# Reshaping a nanobody against a glutathione S-transferase domain

The surface this nanobody covers is a stretch of helices and loops on a glutathione S-transferase C-terminal domain-containing protein from Alphaproteobacteria. It offers aliphatic and aromatic side chains for packing, with charged residues among them. All structures and binding effects described here come from computation, not from measurement.

Target sequence: KYRRQDWYPTEAPEEAAVVQWLMVAESEIARGPNDARLHDKFGYQIDVAGARAKAGRILEVLEQHLSTRDWLEVGRPTIADIACFPYVALSHEGGVSLEPYRAVRGWVDRIKALPDFTPMPAI

Starting nanobody: QVQLQESGGGLVQPGGSLRLSCAASGRTDNILIVSWFRQAPGKEREFVAVALWRRGTPFYADSVQGRFTVSRDDAKNTVYLQMNSLKPEDTAVYYCAIRVLLSFPNLRKYWGQGTQVTVSS

A model of the two together, with the target as the first chain:
């Protein structure tokens, strides 16, 4: 069982690291895997080849980061993980497979295994 | 349900300042993240700033670092973007967006309708 405070950082260095991942979620992940998904699933007019290339780049960054960590920062689930999670977990809907990214897949599975996880469509 | 209202845009000369507001109404207790974006004509939407809704130091895009500042008025459920030393390249429609935790891990994004900022000599 999670309380809302478990998602929030409690110290200034932790907060800074978490907020940087929020930037990644709102920029690189949104413009990569999420844009590709908007094109393929919802028909948005997007440069999908560009979005898939961006998706590959950010997924490789995530793969390397998560290869030595269970969570994005602070050694526990935080708002950084849930901000990044939906678009990464759904990247296959934009033609970007997670098959090459073992650490990312492990991270997705760890989030799905958390208490109170509510299934989302295609996840 | 939450709704956003942006305001504060307008026409300003280079070097000038504007303050944008993003006021949230409805159910605001589940808002976790606020961000600012901008979109110039013919360009992709560009990240400007992101912060936790209630506290902490924001993170800024390099292009605005040192010139733009996010601040908050918790009593009004409002976040501000103070834009100083404005340049013609800052001309864009500015949007605020929030992420609202509906049920773990569903962090739904809501957008404001946008406010025009025009910086012209």
């Amino acid at each position: 069982k999670y309380r809302r405070q478990d998602w929030y950082p409690t110290e200034a260095p932790e907060e800074a690291a978490v907020v940087q991942w929020l930037m990644v979620a709102e920029s690189e992940i949104a413009r990569g895997p999420n844009d590709a998904r908007l094109h393929d699933k919802f028909g948005y007019q997007i440069d999908v080849a560009g979005a898939r290339a961006k998706a590959g780049r950010i997924l490789e960054v995530l793969e390397q980061h998560l290869s030595t960590r269970d969570w994005l920062e602070v050694g526990r689930p935080t708002i950084a993980d849930i901000a990044c999670f939906p678009y990464v977990a759904l990247s296959h809907e934009g033609g970007v497979s997670l098959e090459p990214y073992r650490a990312v897949r492990g991270w997705v599975d760890r989030i799905k295994a958390l208490p109170d996880f509510t299934p989302m469509p295609a996840i | 349900q939450v709704q956003l209202q942006e305001s504060g845009g307008g026409l300003v000369q280079p070097g000038g300042s504007l303050r944008l507001s993003c006021a949230a109404s409805g159910r605001t207790d589940n808002i976790l993240i606020v961000s600012w974006f901008r979109q110039a004509p013919g360009k992709e939407r560009e990240f400007v700033a992101v912060a936790l809704w209630r506290r902490g130091t924001p993170f800024y895009a390099d292009s605005v670092q040192g010139r733009f500042t996010v601040s908050r008025d918790d009593a009004k459920n409002t976040v501000y973007l103070q834009m100083n030393s404005l340049k013609p390249e800052d001309t864009a429609v500015y949007y605020c967006a929030i992420r609202v935790l509906l049920s773990f891990p569903n962090l739904r994004k809501y957008w404001g309708q946008g406010t025009q900022v025009t910086v012209s000599s």

Numbering runs sequentially along each chain, not by an antibody scheme. Of the nanobody's binding loops, CDR1 initially lies against target Tyr8, Leu22 and Ile79, while CDR2 follows the target helix from Glu15 to Met23. CDR3 reaches a hydrophobic patch around target Trp7, Ile82 and Phe117. Each mutant is compared with its parent, the best design so far.

## Pro58 to Leu and Ser103 to Leu

What do leucines do at these CDR2 and CDR3 positions?

Result: Predicted binding is reduced. Pro58 only grazes target Val19, as Ser103 does target Thr118. Neither leucine finds a lasting partner, and the nanobody docks differently, which such marginal contacts do not explain.

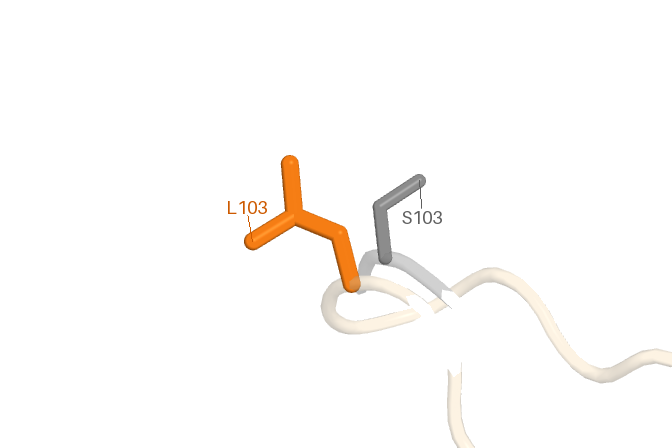
Ser103 to Leu, with the parent overlaid on the new pose, shows the old side chain in gray and the new in orange, with no target residue (blue in other close-ups) near enough to draw. Each close-up shows one of several predicted models, with close polar atoms joined by dashes; the discussion ignores those that don't recur across predictions.

## Phe104 to Leu and Leu107 to Phe

What if CDR3's phenylalanine and a nearby leucine trade places?

Result: The mutant scores below the parent. Leu104 keeps the backbone hydrogen bonds to target Thr118 and most of the ring's packing, but no longer reaches target Ile111. Phe107 meets target Ile82 and Ala83, as leucine does. Either substitution could be responsible.

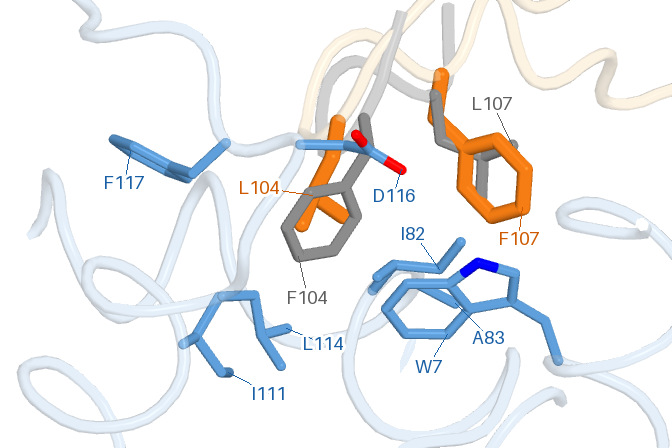
Phe104 to Leu and Leu107 to Phe, with target Trp7, Ile82, Ala83, Ile111 and Phe117.

## Asn106 to Arg and Lys109 to Asn

Does moving a positive charge along CDR3 matter?

Result: Predicted binding is essentially unchanged, and the parent stays. Lys109's salt bridge to target Glu26 disappears, while binder Ser35 gains a hydrogen bond to that glutamate. Arg106 bonds to the backbone of target Pro119 and rests against Met120, which asparagine only brushes. Gains and losses may cancel.

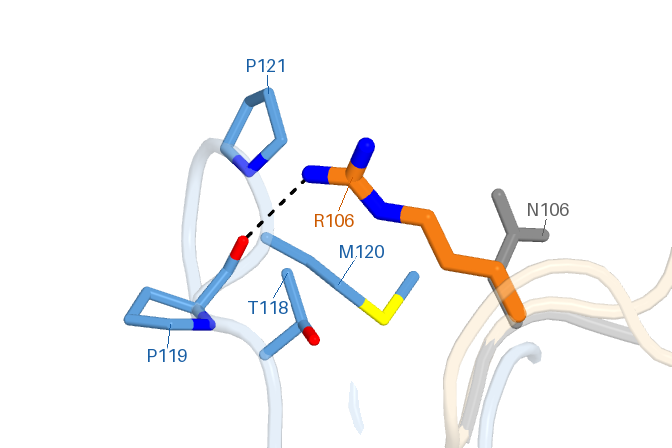
Asn106 to Arg beside target Thr118, Pro119, Met120 and Pro121.

## Leu101 to Phe and Phe104 to Gly

What happens when CDR3 gains a ring at one position and loses one at another?

Result: The pair is computed to be favorable and is carried forward. Leu101 hardly reaches the target, whereas Phe101 packs against its Arg3, Arg4 and Trp7. Gly104 gives up extensive hydrophobic packing and the bonds to target Thr118, instead making a backbone hydrogen bond to target Trp7. The new ring's broad face may outweigh that loss, though neither substitution is tested alone.

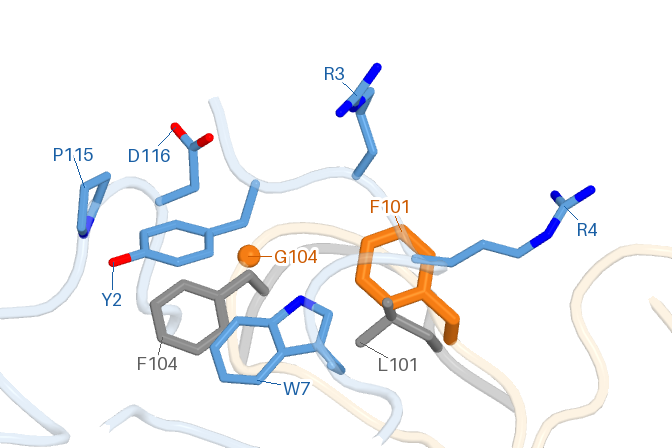
Leu101 to Phe and Phe104 to Gly near target Arg3, Arg4 and Trp7, with the parent overlaid on the new pose.

## Phe59 to Asp and Pro105 to Leu

How does an acid in CDR2 combine with a leucine in CDR3?

Result: The mutant scores far below the parent, and no reliable binding pose emerges. In the parent, Phe59 covers target Ala16, Val19, Gln20 and Met23, and Pro105 meets target Trp7, Leu114 and Phe117. Aspartate probably suits that largely nonpolar helix face poorly, and losing proline may loosen CDR3.

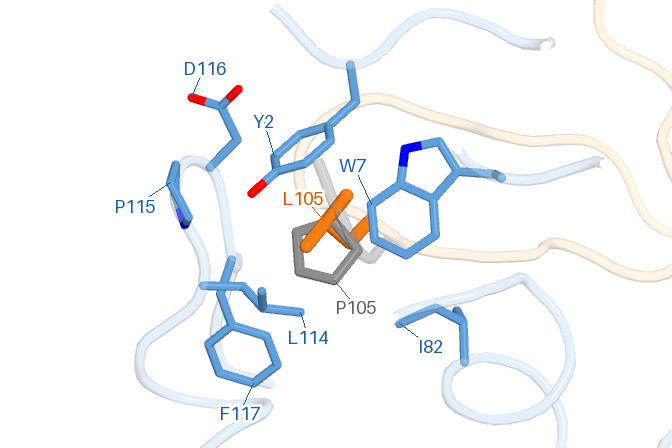
Pro105 to Leu among target Trp7, Ile82, Leu114 and Phe117.

## Ser35 to Gly and Leu52 to Phe

What follows from trimming a CDR1 side chain and enlarging one in CDR2?

Result: A much weaker binder is expected, and it cannot be placed confidently on the target. The parent's Ser35 hydrogen-bonds to target Glu26, and its Leu52 fits against target Glu15 and Val19. Glycine lacks the bonding hydroxyl, and phenylalanine may crowd the helix.

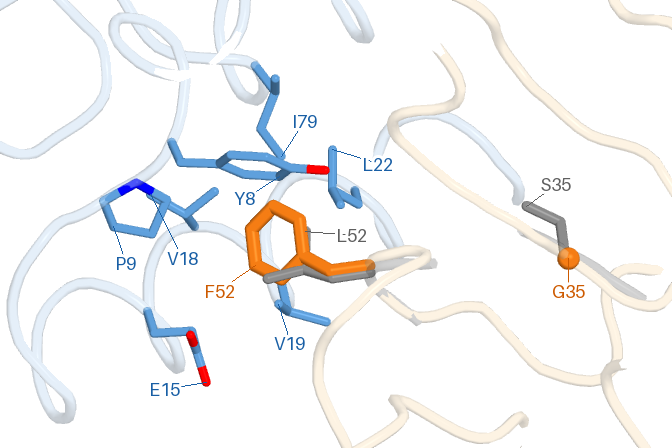
Ser35 to Gly and Leu52 to Phe, overlaid on the parent's pose, near target Tyr8, Glu15, Val19 and Leu22.

## Phe59 to Asn and Arg99 to Val

How does the interface respond to smaller side chains here?

Result: The substitutions are expected to hurt. Asn59 retains target Val19 and Met23 but loses Ala16 and Gln20. Val99 makes no stable contact, giving up arginine's salt bridge to target Glu26 and its hydrogen bond and packing with Ala83. Extra packing by binder Pro105 apparently does not compensate.

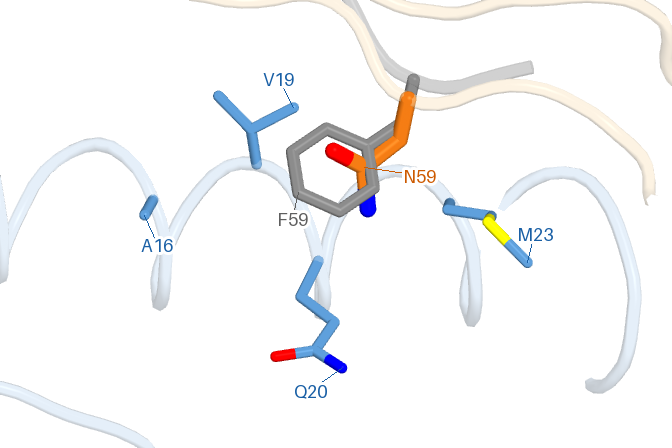
Phe59 to Asn facing target Ala16, Val19, Gln20 and Met23.

## Arg99 to Trp and Pro105 to Asn

What do a bulky ring and a polar amide do in CDR3?

Result: Predicted binding is sharply reduced, and the nanobody sits differently. Instead of pairing with target Glu26, binder position 99 now hydrogen-bonds to target Tyr8 and Glu15 and lies against Glu15, Ala16 and Val19. Asn105 loses proline's hold on the hydrophobic patch. Removing both anchors plausibly undermines the parent's arrangement.

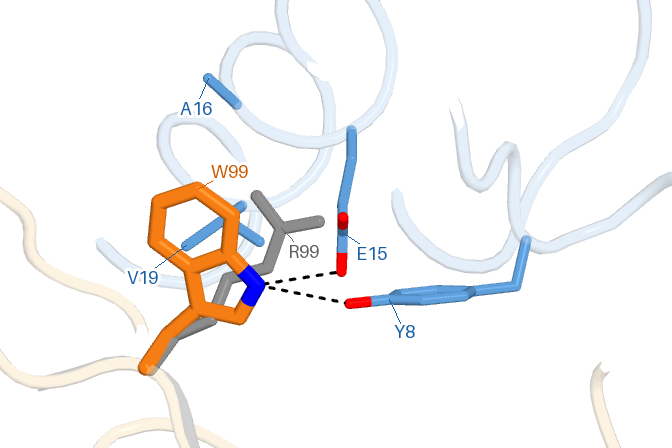
Arg99 to Trp near target Tyr8, Glu15, Ala16 and Val19, with the parent overlaid on the new pose.

## Phe59 to Tyr and Pro105 to Val

What if position 59 stays aromatic and position 105 stays nonpolar?

Result: This pair is computed to be unfavorable. Tyr59 keeps most of the helix packing and hydrogen-bonds to the backbone of target Ala16, while Val105 trades target Leu114 for Ile82. Binder Phe101, Gly104 and Asn106 each lose an interaction, suggesting that proline helps shape the loop.

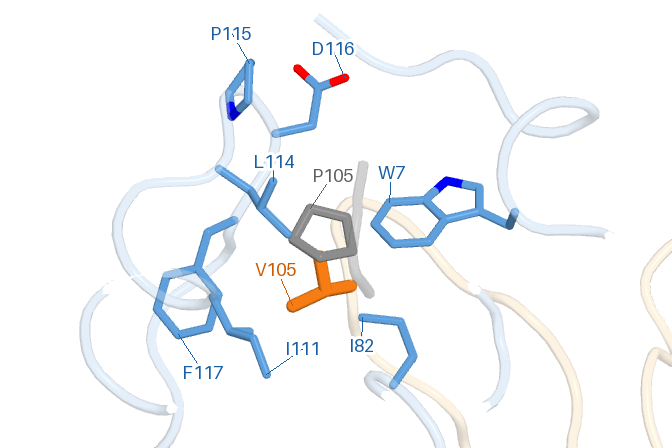
Pro105 to Val beside target Trp7, Ile82, Leu114 and Phe117.

## Gly56 to His and Gly104 to Leu

What changes when these glycines acquire side chains?

Result: The mutant scores above the parent and replaces it. His56, like glycine, only skims target Glu15. Leu104 exchanges the backbone bond to target Trp7 for one to Thr118 and nestles among target Trp7, Ile82, Leu114, Asp116 and Phe117. Refilling this largely hydrophobic patch is a plausible reason, although His56 may also contribute.

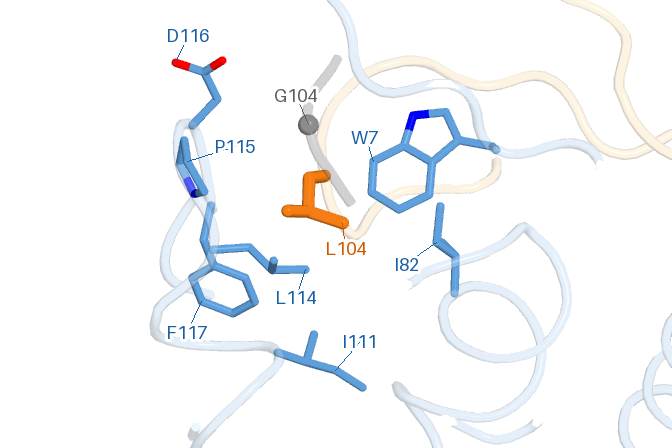
Gly104 to Leu among target Trp7, Ile82, Leu114 and Phe117, with the parent overlaid on the new pose.

## Leu32 to Val and Thr57 to Met

How does a shorter CDR1 side chain fare alongside a longer one in CDR2?

Result: Predicted binding is greatly reduced, leaving the pose uncertain. The parent's Leu32 contacts target Tyr8 and Ile79, and its Thr57 lies against target Glu15 and Ala16. Valine may fall short and methionine may not fit, but there is no dependable structure to check this against.

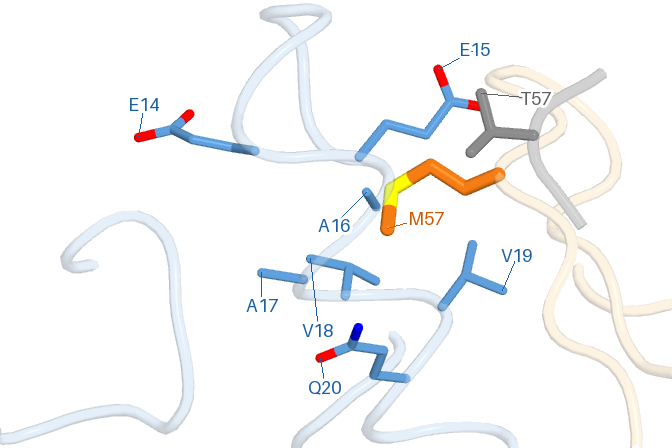
Thr57 to Met, overlaid on the parent's pose, along target Glu14 through Gln20.

## Leu32 to Trp and Val50 to Leu

What does added bulk do at these hydrophobic contacts?

Result: It is expected to hurt considerably, and the pose shifts. Trp32 leaves target Tyr8 and Ile79 for Met23 and Ser27. Leu50 keeps target Leu22 but exchanges Met23 for Tyr8 and Ile79. One or both side chains may be too large for the original fit.

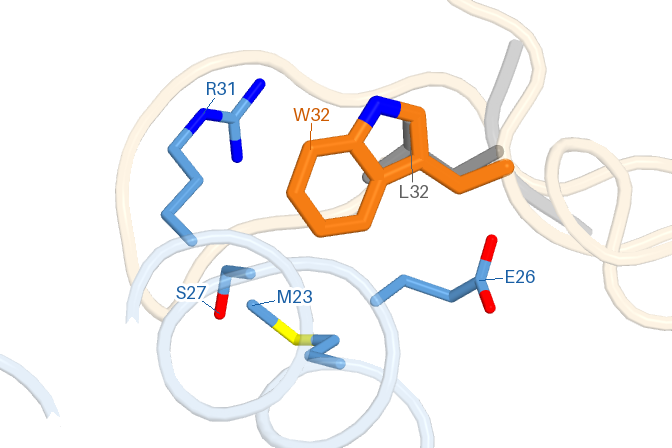
Leu32 to Trp near target Met23, Glu26, Ser27 and Arg31, with the parent overlaid on the new pose.

## Val50 to Pro and Ala51 to Val

How do these neighboring CDR2 substitutions affect the fit?

Result: A weaker binder is expected. Pro50 touches target Val19 in place of Leu22 and Met23, and Val51 lacks even alanine's faint contact with Val19. Binder Leu52 also loses target Leu22. Proline, which has no backbone NH, may distort this strand.

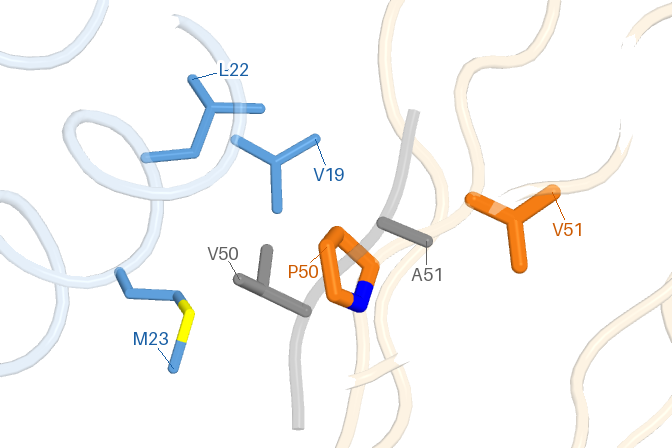
Val50 to Pro and Ala51 to Val facing target Val19, Leu22 and Met23.

## Thr57 to Ser and Arg99 to Asp

What comes of removing a methyl group and reversing a charge?

Result: The combination is computed to be strongly unfavorable. Asp99 puts a negative charge beside target Glu26, so repulsion probably replaces the salt bridge. Ser57 hydrogen-bonds to target Glu15 but loses Ala16, and binder Arg55 loses its salt bridge to that same Glu15.

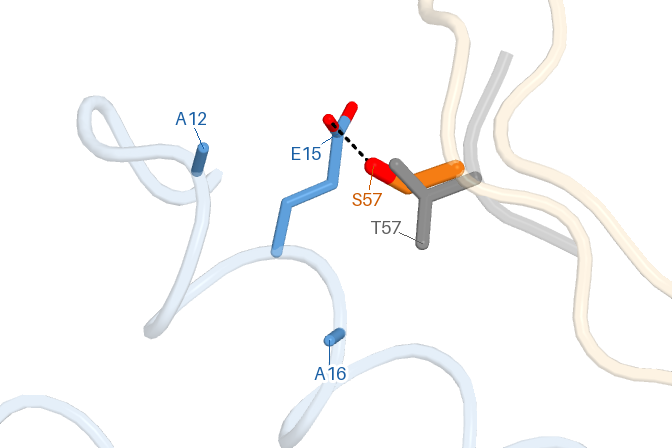
Thr57 to Ser beside target Ala12, Glu15 and Ala16.

## Ser35 to Ile and Leu52 to Ile

How does isoleucine behave at both positions?

Result: The mutant scores far below the parent. Ile35 presses a nonpolar group against target Glu26, which serine scarcely contacts in this parent. Ile52 loses target Glu15 and Leu22 but gains Ile79, while binder Leu32 and Ile33 both lose that residue. Branching close to the backbone may disturb how the loops sit.

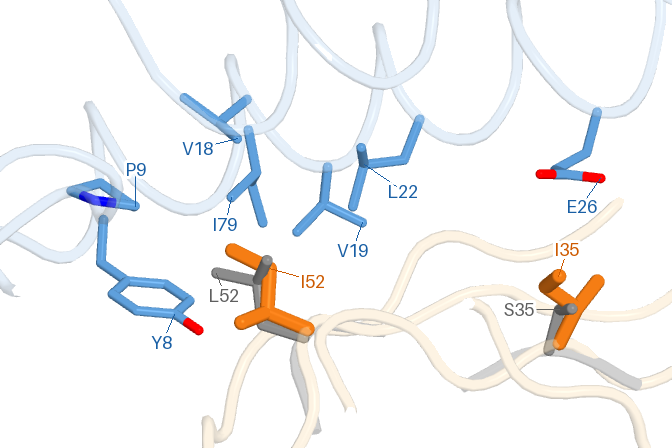
Ser35 to Ile and Leu52 to Ile near target Tyr8, Val19, Leu22, Glu26 and Ile79.

## Leu32 to Phe and Arg54 to His

What do a phenyl ring in CDR1 and a histidine in CDR2 do?

Result: Predicted binding is improved, and both substitutions are kept. Phe32 preserves leucine's contacts with target Tyr8 and Ile79 and extends to Tyr2, Arg3, Arg4 and Trp7. The backbones of binder Thr28, Asp29 and Ile31 gain hydrogen bonds to target Arg4. Binder position 54 remains peripheral, so the broader CDR1 contact is the likelier explanation, though it is not isolated.

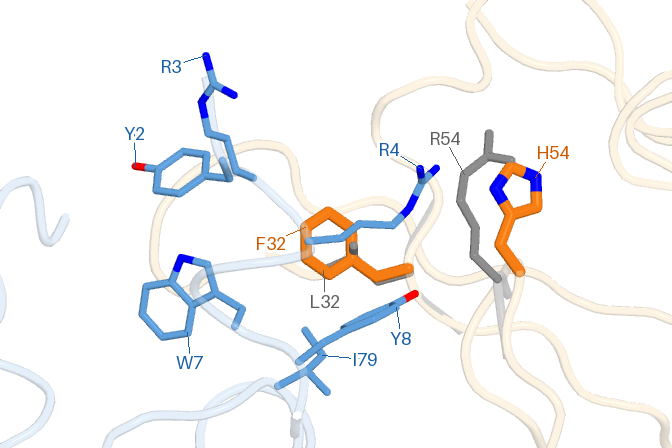
Leu32 to Phe and Arg54 to His with target Tyr2, Arg3, Arg4, Trp7, Tyr8 and Ile79.

## Which design comes out ahead?

The best design carries Leu32 to Phe, Arg54 to His, Gly56 to His, Leu101 to Phe and Phe104 to Leu, the last by way of glycine. It is expected to be a much stronger binder than the starting nanobody, and its interface is predicted with confidence.

Final nanobody: QVQLQESGGGLVQPGGSLRLSCAASGRTDNIFIVSWFRQAPGKEREFVAVALWHRHTPFYADSVQGRFTVSRDDAKNTVYLQMNSLKPEDTAVYYCAIRVFLSLPNLRKYWGQGTQVTVSS

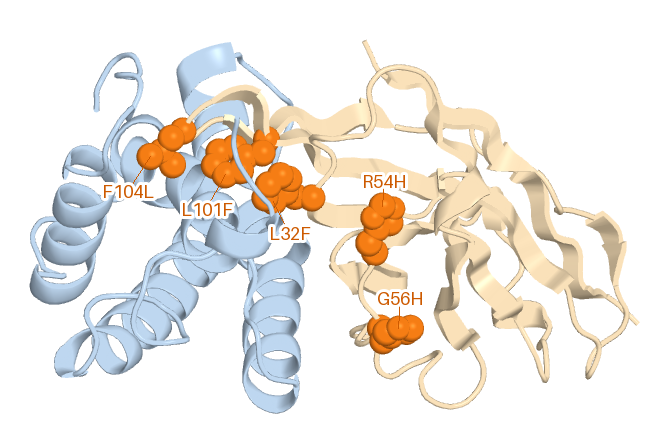
The final complex shows the target in pale blue and the nanobody in pale orange, with side chains that differ from the start as orange spheres.

## What does this target want from a binder?

The predictions favor phenylalanines at binder positions 32 and 101, against the target's N-terminal region around Tyr2 and Trp7. With Phe101 present, they favor a design with leucine at 104 and proline at 105 covering the hydrophobic patch around target Phe117. Along the target helix bearing Val19, Leu22 and Met23, they prefer the binder's nonpolar Val50, Leu52 and Phe59.

Charge matching complements this packing. Binder Arg99 pairs with target Glu26, and binder Arg55 and Thr57 engage target Glu15. Binder Lys109 appears more replaceable, and small, polar Ser35 is retained.

The predictions disfavor designs that replace Arg99 or Pro105, bring an acid to binder position 59 or 99, put valine or tryptophan at 32, or reshape positions 35, 50, 52 and 57. Because every mutant changes two residues, these preferences for single positions remain inferences.